Designing a minibinder against a pyridoxamine 5'-phosphate oxidase family protein

This site on a pyridoxamine 5'-phosphate oxidase family protein from Intrasporangiaceae poses a mixed chemical problem: a short helix exposes aromatic rings and bare backbone amid charged side chains. An 89-residue helical binder has to cover the nonpolar surface without stranding the polar groups. All structures and effects here are predicted, and none comes from measurement.

Target: MTRGDGVVSKIGREESWQLLRSTSFGRIGYRLRGRTRITPVNYVVDGSRIVFRTAEGSKFFALKIEDDVALQTDHYDEDHAWSVLVHGIAREITDEPGTADVVARLRPWVPTRKDHVFAIDVDKVRGRRFVLDRSPDWAI

Starting binder: MTPKEVFEEFKRDYRKYREDFRRQSPELTLEEMLEALELLVLYIEKMIRVLRALGEPDSQEYIEKVKADGPIYLEELLADVIAAYNAQQ

Structure prediction before any mutation:
Amino acid sequence: MTRGDGVVSKIGREESWQLLRSTSFGRIGYRLRGRTRITPVNYVVDGSRIVFRTAEGSKFFALKIEDDVALQTDHYDEDHAWSVLVHGIAREITDEPGTADVVARLRPWVPTRKDHVFAIDVDKVRGRRFVLDRSPDWAI
Amino acid sequence: MTPKEVFEEFKRDYRKYREDFRRQSPELTLEEMLEALELLVLYIEKMIRVLRALGEPDSQEYIEKVKADGPIYLEELLADVIAAYNAQQ
Repeated sequence: MTRGDGVVSKIGREESWQLLRSTSFGRIGYRLRGRTRITPVNYVVDGSRIVFRTAEGSKFFALKIEDDVALQTDHYDEDHAWSVLVHGIAREITDEPGTADVVARLRPWVPTRKDHVFAIDVDKVRGRRFVLDRSPDWAI
Repeated sequence: MTPKEVFEEFKRDYRKYREDFRRQSPELTLEEMLEALELLVLYIEKMIRVLRALGEPDSQEYIEKVKADGPIYLEELLADVIAAYNAQQ
């Protein structure tokens, strides 16, 4: 009899942080004019906070207006998936000491000359692991 | 943060936002340009709320400064919107 290892299981806090560090791409959820937006984000973990940058003026201002954000990343293959969801407060760190060293670790898809750098001061981390059914029987 | 620090942040954030708008505006739709104006209004209102919530003896002085500067910023950004829209035609 299998316990706790069904279709969905929880990932502990330390492992969830390890998974966040294992990748550099995810999605950020934020508010823009009262609507929820989700956009791709390249990020890096810096200690207990998550750092990203944006050159988009509307996203910059949206984060200044409503700083409550979520970030999600995941991975899947044929058999398994994991997902990590972070909730926290976005704070601009562009001009803080040490930010340049963190920014050097970011991998943007398109080079930009002017960026706003934000840190998510993480409030909650939630990791989940999934067993994926590869059998076509469910597709009859 | 003090009321003075909030006000300096307000000015700095507007300058950054305007620079972003000017850089990006050749690629923006009219709807996105108008959104930029609406976001500036929301940000001005946010800064007034932050200053009120601080409740410091000088908070009201800085609220009045934001109320004085806000319309000026809106006029500047509106002029930028008009210029960008005309340049796309």

Each step makes one replacement in the binder and is compared with the running best, initially the starting design.

Step 1. Problem: Y17, in the binder's first helix, rests on target G57 and F61. What does Y17->V do? Solution: Computed binding goes down sharply, and no reliable pose emerges. Valine is probably too short to cover the surface that the ring does.

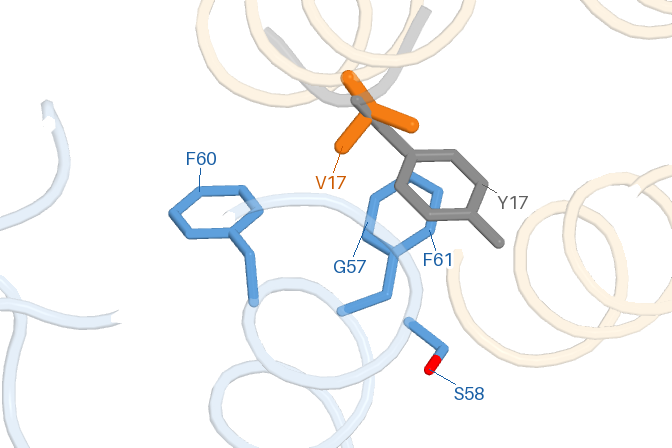
Y17->V near target G57, F60 and F61, with the old side chain gray, the new one orange and target residues blue. In every panel, a dashed line is a polar contact in that particular model; the text counts only contacts that most of the models share.

Step 2. Problem: First-helix K16 lies against target F60 and H116 and forms salt bridges with E92 and D95. How does K16->M fare? Solution: Predicted binding is essentially unchanged, and K16 stays. Methionine keeps the packing without the bridges, suggesting that the long nonpolar stem matters more than the charge.

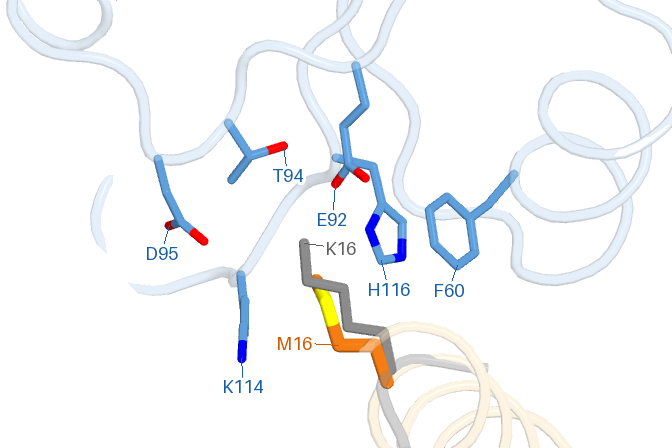
K16->M near target F60, E92, D95 and H116.

Step 3. Problem: E35, in the second helix, leans on target loop residue R33. What follows from E35->Y? Solution: The replacement is computed to be unfavorable. The pose is uncertain, so contacts offer no explanation, though the ring may be too bulky here.

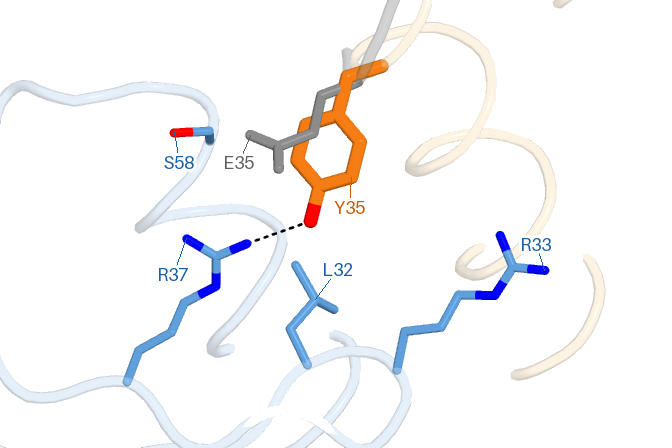
E35->Y near target L32, R33 and R37.

Step 4. Problem: First-helix Q24 hydrogen-bonds to the backbone of target A55 and G57. What is the effect of Q24->E? Solution: Predicted binding is improved, and E24 enters the running best. Only the bond to G57 remains. A carboxylate may accept a backbone NH bond more strongly than an amide, especially near the start of a helix.

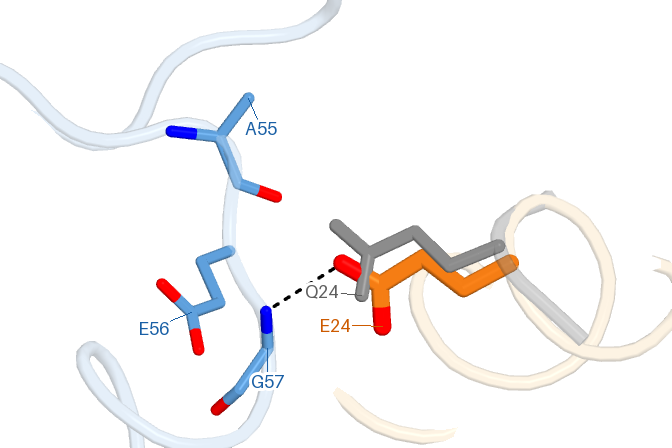
Q24->E near target A55, E56 and G57.

Step 5. Problem: First-helix E19 forms a salt bridge with target K114. What happens with E19->D? Solution: It is predicted to weaken binding. D19 has no lasting target contact, although binder K46 gains a hydrogen bond to the target's K64 backbone. One methylene shorter, aspartate probably cannot reach K114.

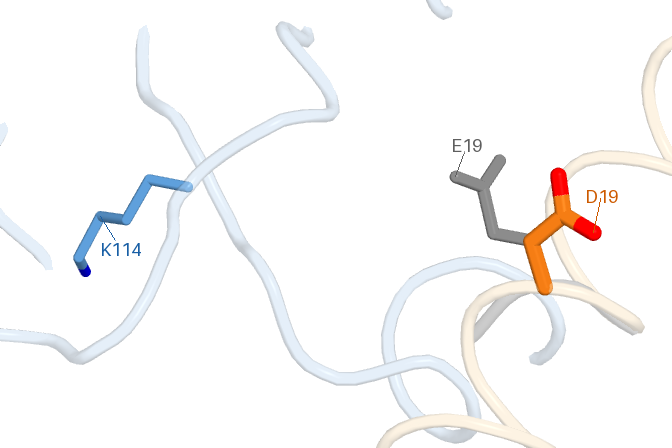
E19->D near target K114.

Step 6. Problem: With E24 in place, binder Y17 still sits on target G57 and F61. How does Y17->V fare now? Solution: It is predicted to destabilize the complex severely. Valine touches target F60 and F61 but leaves G57. Binder L39 and L42 gain packing, while D13 comes off target F60 and D20 off H116, suggesting that the interface shifts around the missing ring.

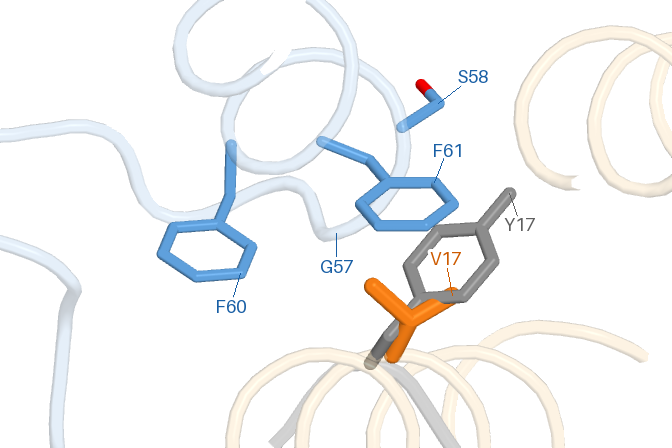
Y17->V near target G57, S58, F60 and F61.

Step 7. Problem: At the same binder position over target G57 and F61, what does Y17->W do? Solution: Predicted binding is greatly reduced, with no dependable pose. Since smaller and larger side chains both lose, the site seems to suit tyrosine's particular size and shape.

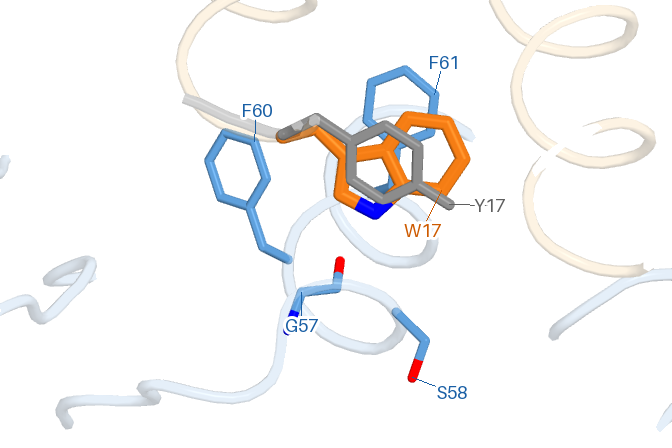
Y17->W near target G57, F60 and F61.

Step 8. Problem: In the running best, E35 packs against target R33 and forms a salt bridge with it. What comes of E35->Q? Solution: Computed binding goes up, and Q35 is carried forward. Glutamine keeps the packing and hydrogen-bonds to R33. Binder E38 already pairs with that arginine in the starting design, so a neutral partner may be cheaper to bury than another acid.

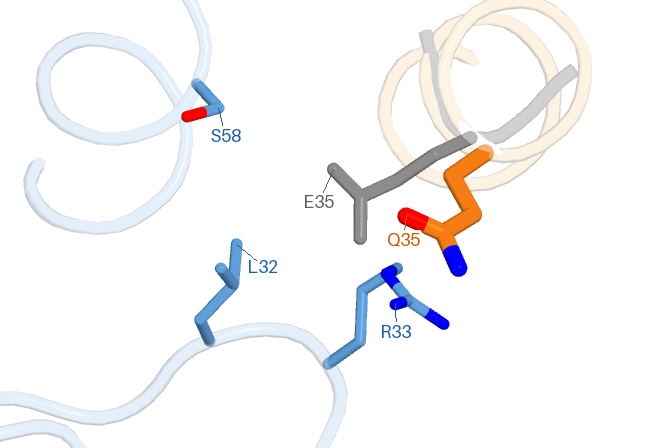
E35->Q near target L32, R33 and S58.

Step 9. Problem: First-helix V6 makes no lasting contact with the target. What is the result of V6->I? Solution: The replacement is computed to be unfavorable. Isoleucine does not engage the target either, so the interface contacts leave this unexplained.

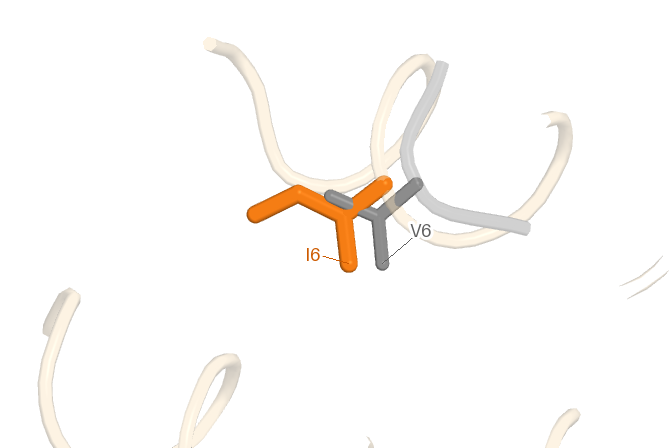
V6->I, with no target residue close enough to be drawn.

Step 10. Problem: Second-helix L39 nestles against target L32, R33 and S58. What does L39->K do? Solution: It is predicted to weaken binding greatly, and the pose becomes uncertain. Lysine probably brings a positive charge into a sheltered spot beside R33, where leucine offers only hydrocarbon.

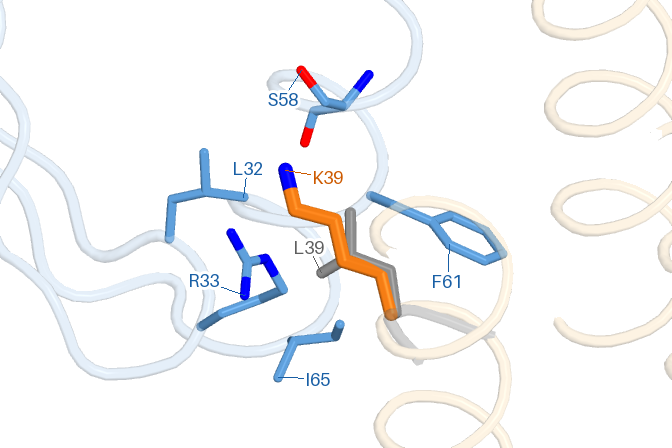
L39->K, laid onto the earlier design's pose, near target L32, R33, S58 and F61.

Step 11. Problem: First-helix D20 touches target G57 and hydrogen-bonds to H116. How does D20->P fare? Solution: Computed binding goes down steeply, with no reliable placement of the binder. Proline cannot make that hydrogen bond and, lacking a backbone NH, probably also distorts the helix.

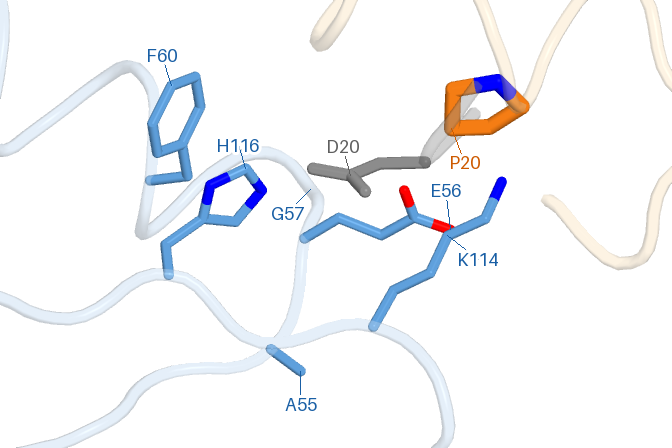
D20->P near target G57, F60 and H116.

Step 12. Problem: Binder E19 pairs with target K114. What follows from E19->R? Solution: Predicted binding is reduced. R19 finds no steady partner, and binder R23 now lies near the like-charged target R113. Together with step 5, this suggests a need for both negative charge and reach.

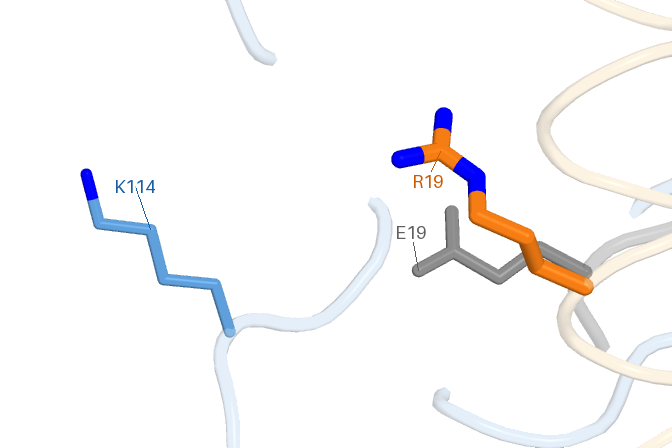
E19->R near target K114.

Step 13. Problem: Binder E24 hydrogen-bonds to the backbone of target G57. What is the effect of E24->L? Solution: It is computed to be highly unfavorable, and no trustworthy pose is found. Unlike glutamine or glutamate, leucine has no side-chain acceptor, which likely leaves the target backbone unsatisfied.

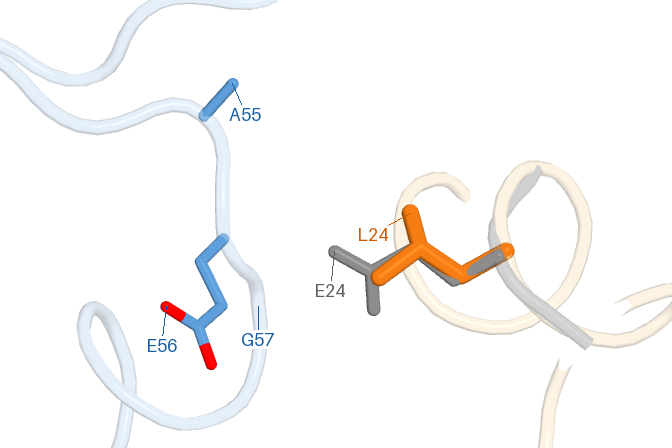
E24->L, laid onto the earlier design's pose, near target A55, E56 and G57.

Step 14. Problem: First-helix E9 forms a salt bridge with target K64. What happens with E9->W? Solution: The replacement is predicted to destabilize the complex greatly, leaving the pose in doubt. A neutral indole cannot make the bridge, and its bulk may add to the cost.

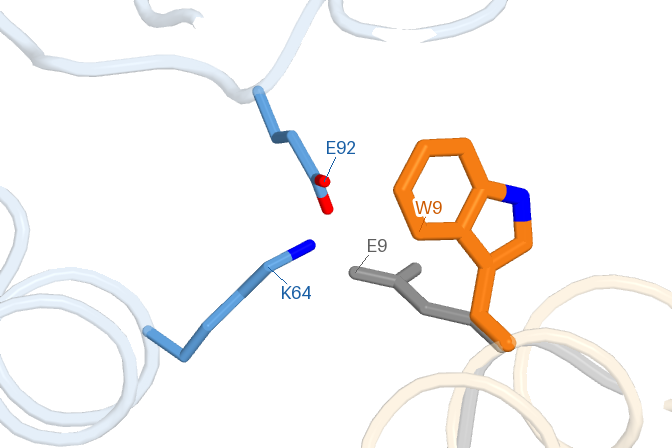
E9->W, laid onto the earlier design's pose, near target K64 and E92.

Step 15. Problem: At the same binder position, paired with target K64, what does E9->K do? Solution: Predicted binding is much reduced. K9 sits near K64, like charge against like. Binder Y17 moves from target G57 to S58, and binder D13 and K16 leave target F60. Both replacements of E9 remove the acid, so its bridge probably helps position the helix.

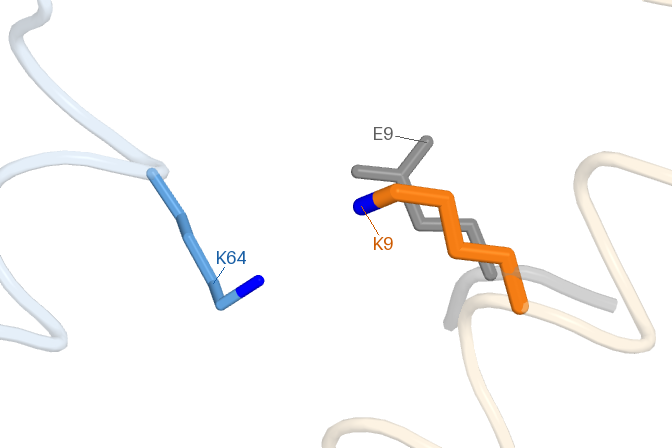
E9->K near target K64.

Step 16. Problem: Binder Q35 packs against target R33 and hydrogen-bonds to it. How does Q35->Y fare? Solution: Computed binding goes down by a wide margin. Tyrosine touches target L32 and bonds to R37 instead, and binder L39 shifts off R33 toward F61 and I65. The ring seems to disrupt a grip on R33 that slimmer side chains allow.

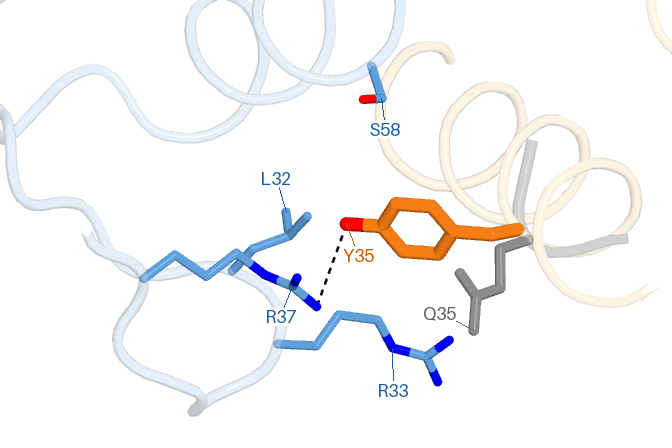
Q35->Y near target L32, R33 and R37.

Step 17. Problem: Second-helix Y43 covers target F61, K64 and I65. What comes of Y43->S? Solution: It is predicted to weaken binding drastically, and the binder has no dependable pose. Serine keeps a hydroxyl but is probably far too small to cover this largely nonpolar patch.

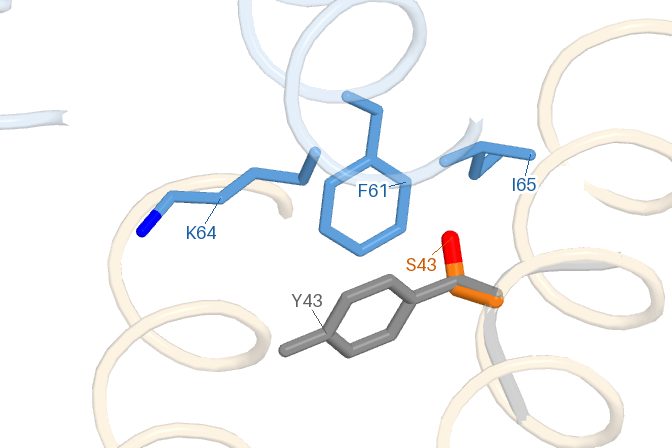
Y43->S, laid onto the earlier design's pose, near target F61, K64 and I65.

Step 18. Problem: Second-helix A36 has no lasting target contact. What is the result of A36->Y? Solution: It is predicted to strengthen binding, and Y36 joins the running best. Tyrosine lies against target G57 and hydrogen-bonds to its backbone, while binder L39 trades target L32 for F61. Glycine's lack of a side chain likely lets the ring fill space that alanine leaves empty.

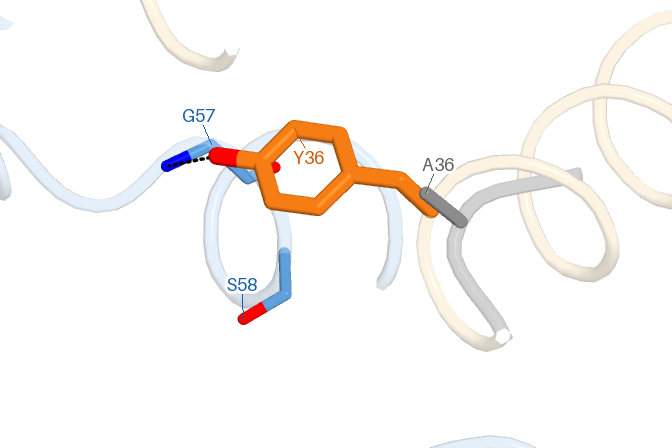
A36->Y near target G57 and S58.

Step 19. Problem: Binder D20 rests on target G57 and hydrogen-bonds to H116. What does D20->F do? Solution: Predicted binding is sharply reduced. Phenylalanine packs against target A55, E56, G57, F60 and H116 but cannot keep the hydrogen bond. Binder Y36 also loses its bond to G57, and K16 its bridge to target D95. As with proline, losing the small polar side chain appears costly, even with broader packing.

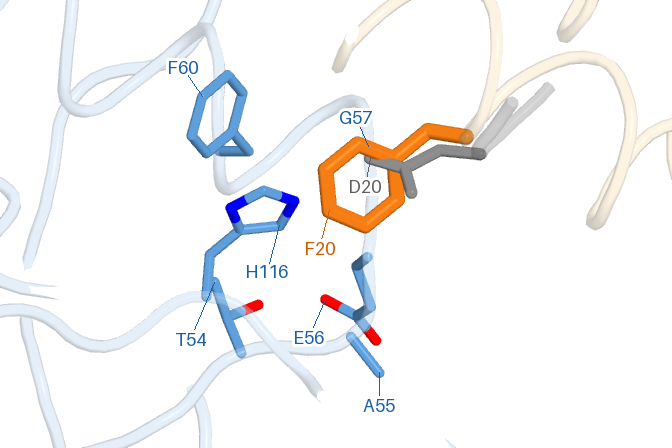
D20->F near target A55, E56, G57, F60 and H116.

The overall best design comes from step 18 and carries Q24->E, E35->Q and A36->Y. Its predicted binding is greatly improved over the start, and its interface is modelled with confidence.

Final binder: MTPKEVFEEFKRDYRKYREDFRRESPELTLEEMLQYLELLVLYIEKMIRVLRALGEPDSQEYIEKVKADGPIYLEELLADVIAAYNAQQ

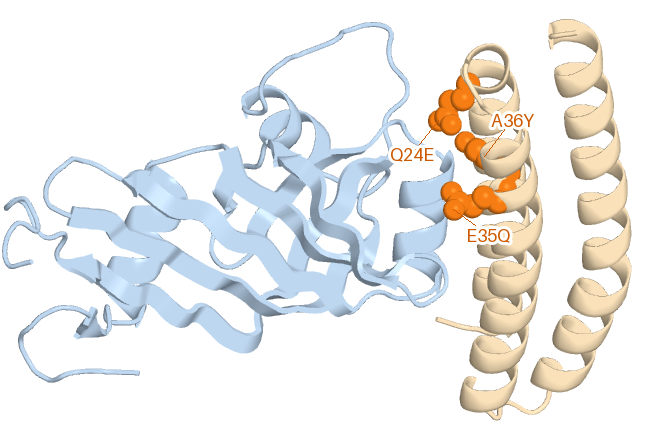
The final complex, with the target pale blue, the binder pale orange and the side chains that differ from the start as orange spheres.

The predictions favor a binder that covers the target's helix from G57 to I65, with tyrosines at binder positions 17 and 43 and leucine at 39, all meeting target F61. Around target G57 they favor hydrogen-bonding side chains: glutamate at 24 and tyrosine at 36 for its backbone, and aspartate at 20 for nearby H116.

At the edges, the predictions favor an acid at binder position 9 for target K64 and glutamine at 35 beside target R33. Glutamate is preferred at 19, although its bridge to K114 is not a steady feature of the final model. Position 16 accepts lysine or methionine against target F60. They disfavor shrinking Y17 or Y43, enlarging Y17, placing tyrosine at 35, putting positive charge at 9, 19 or 39, and exchanging the acids at 9, 20 or 24 for nonpolar residues.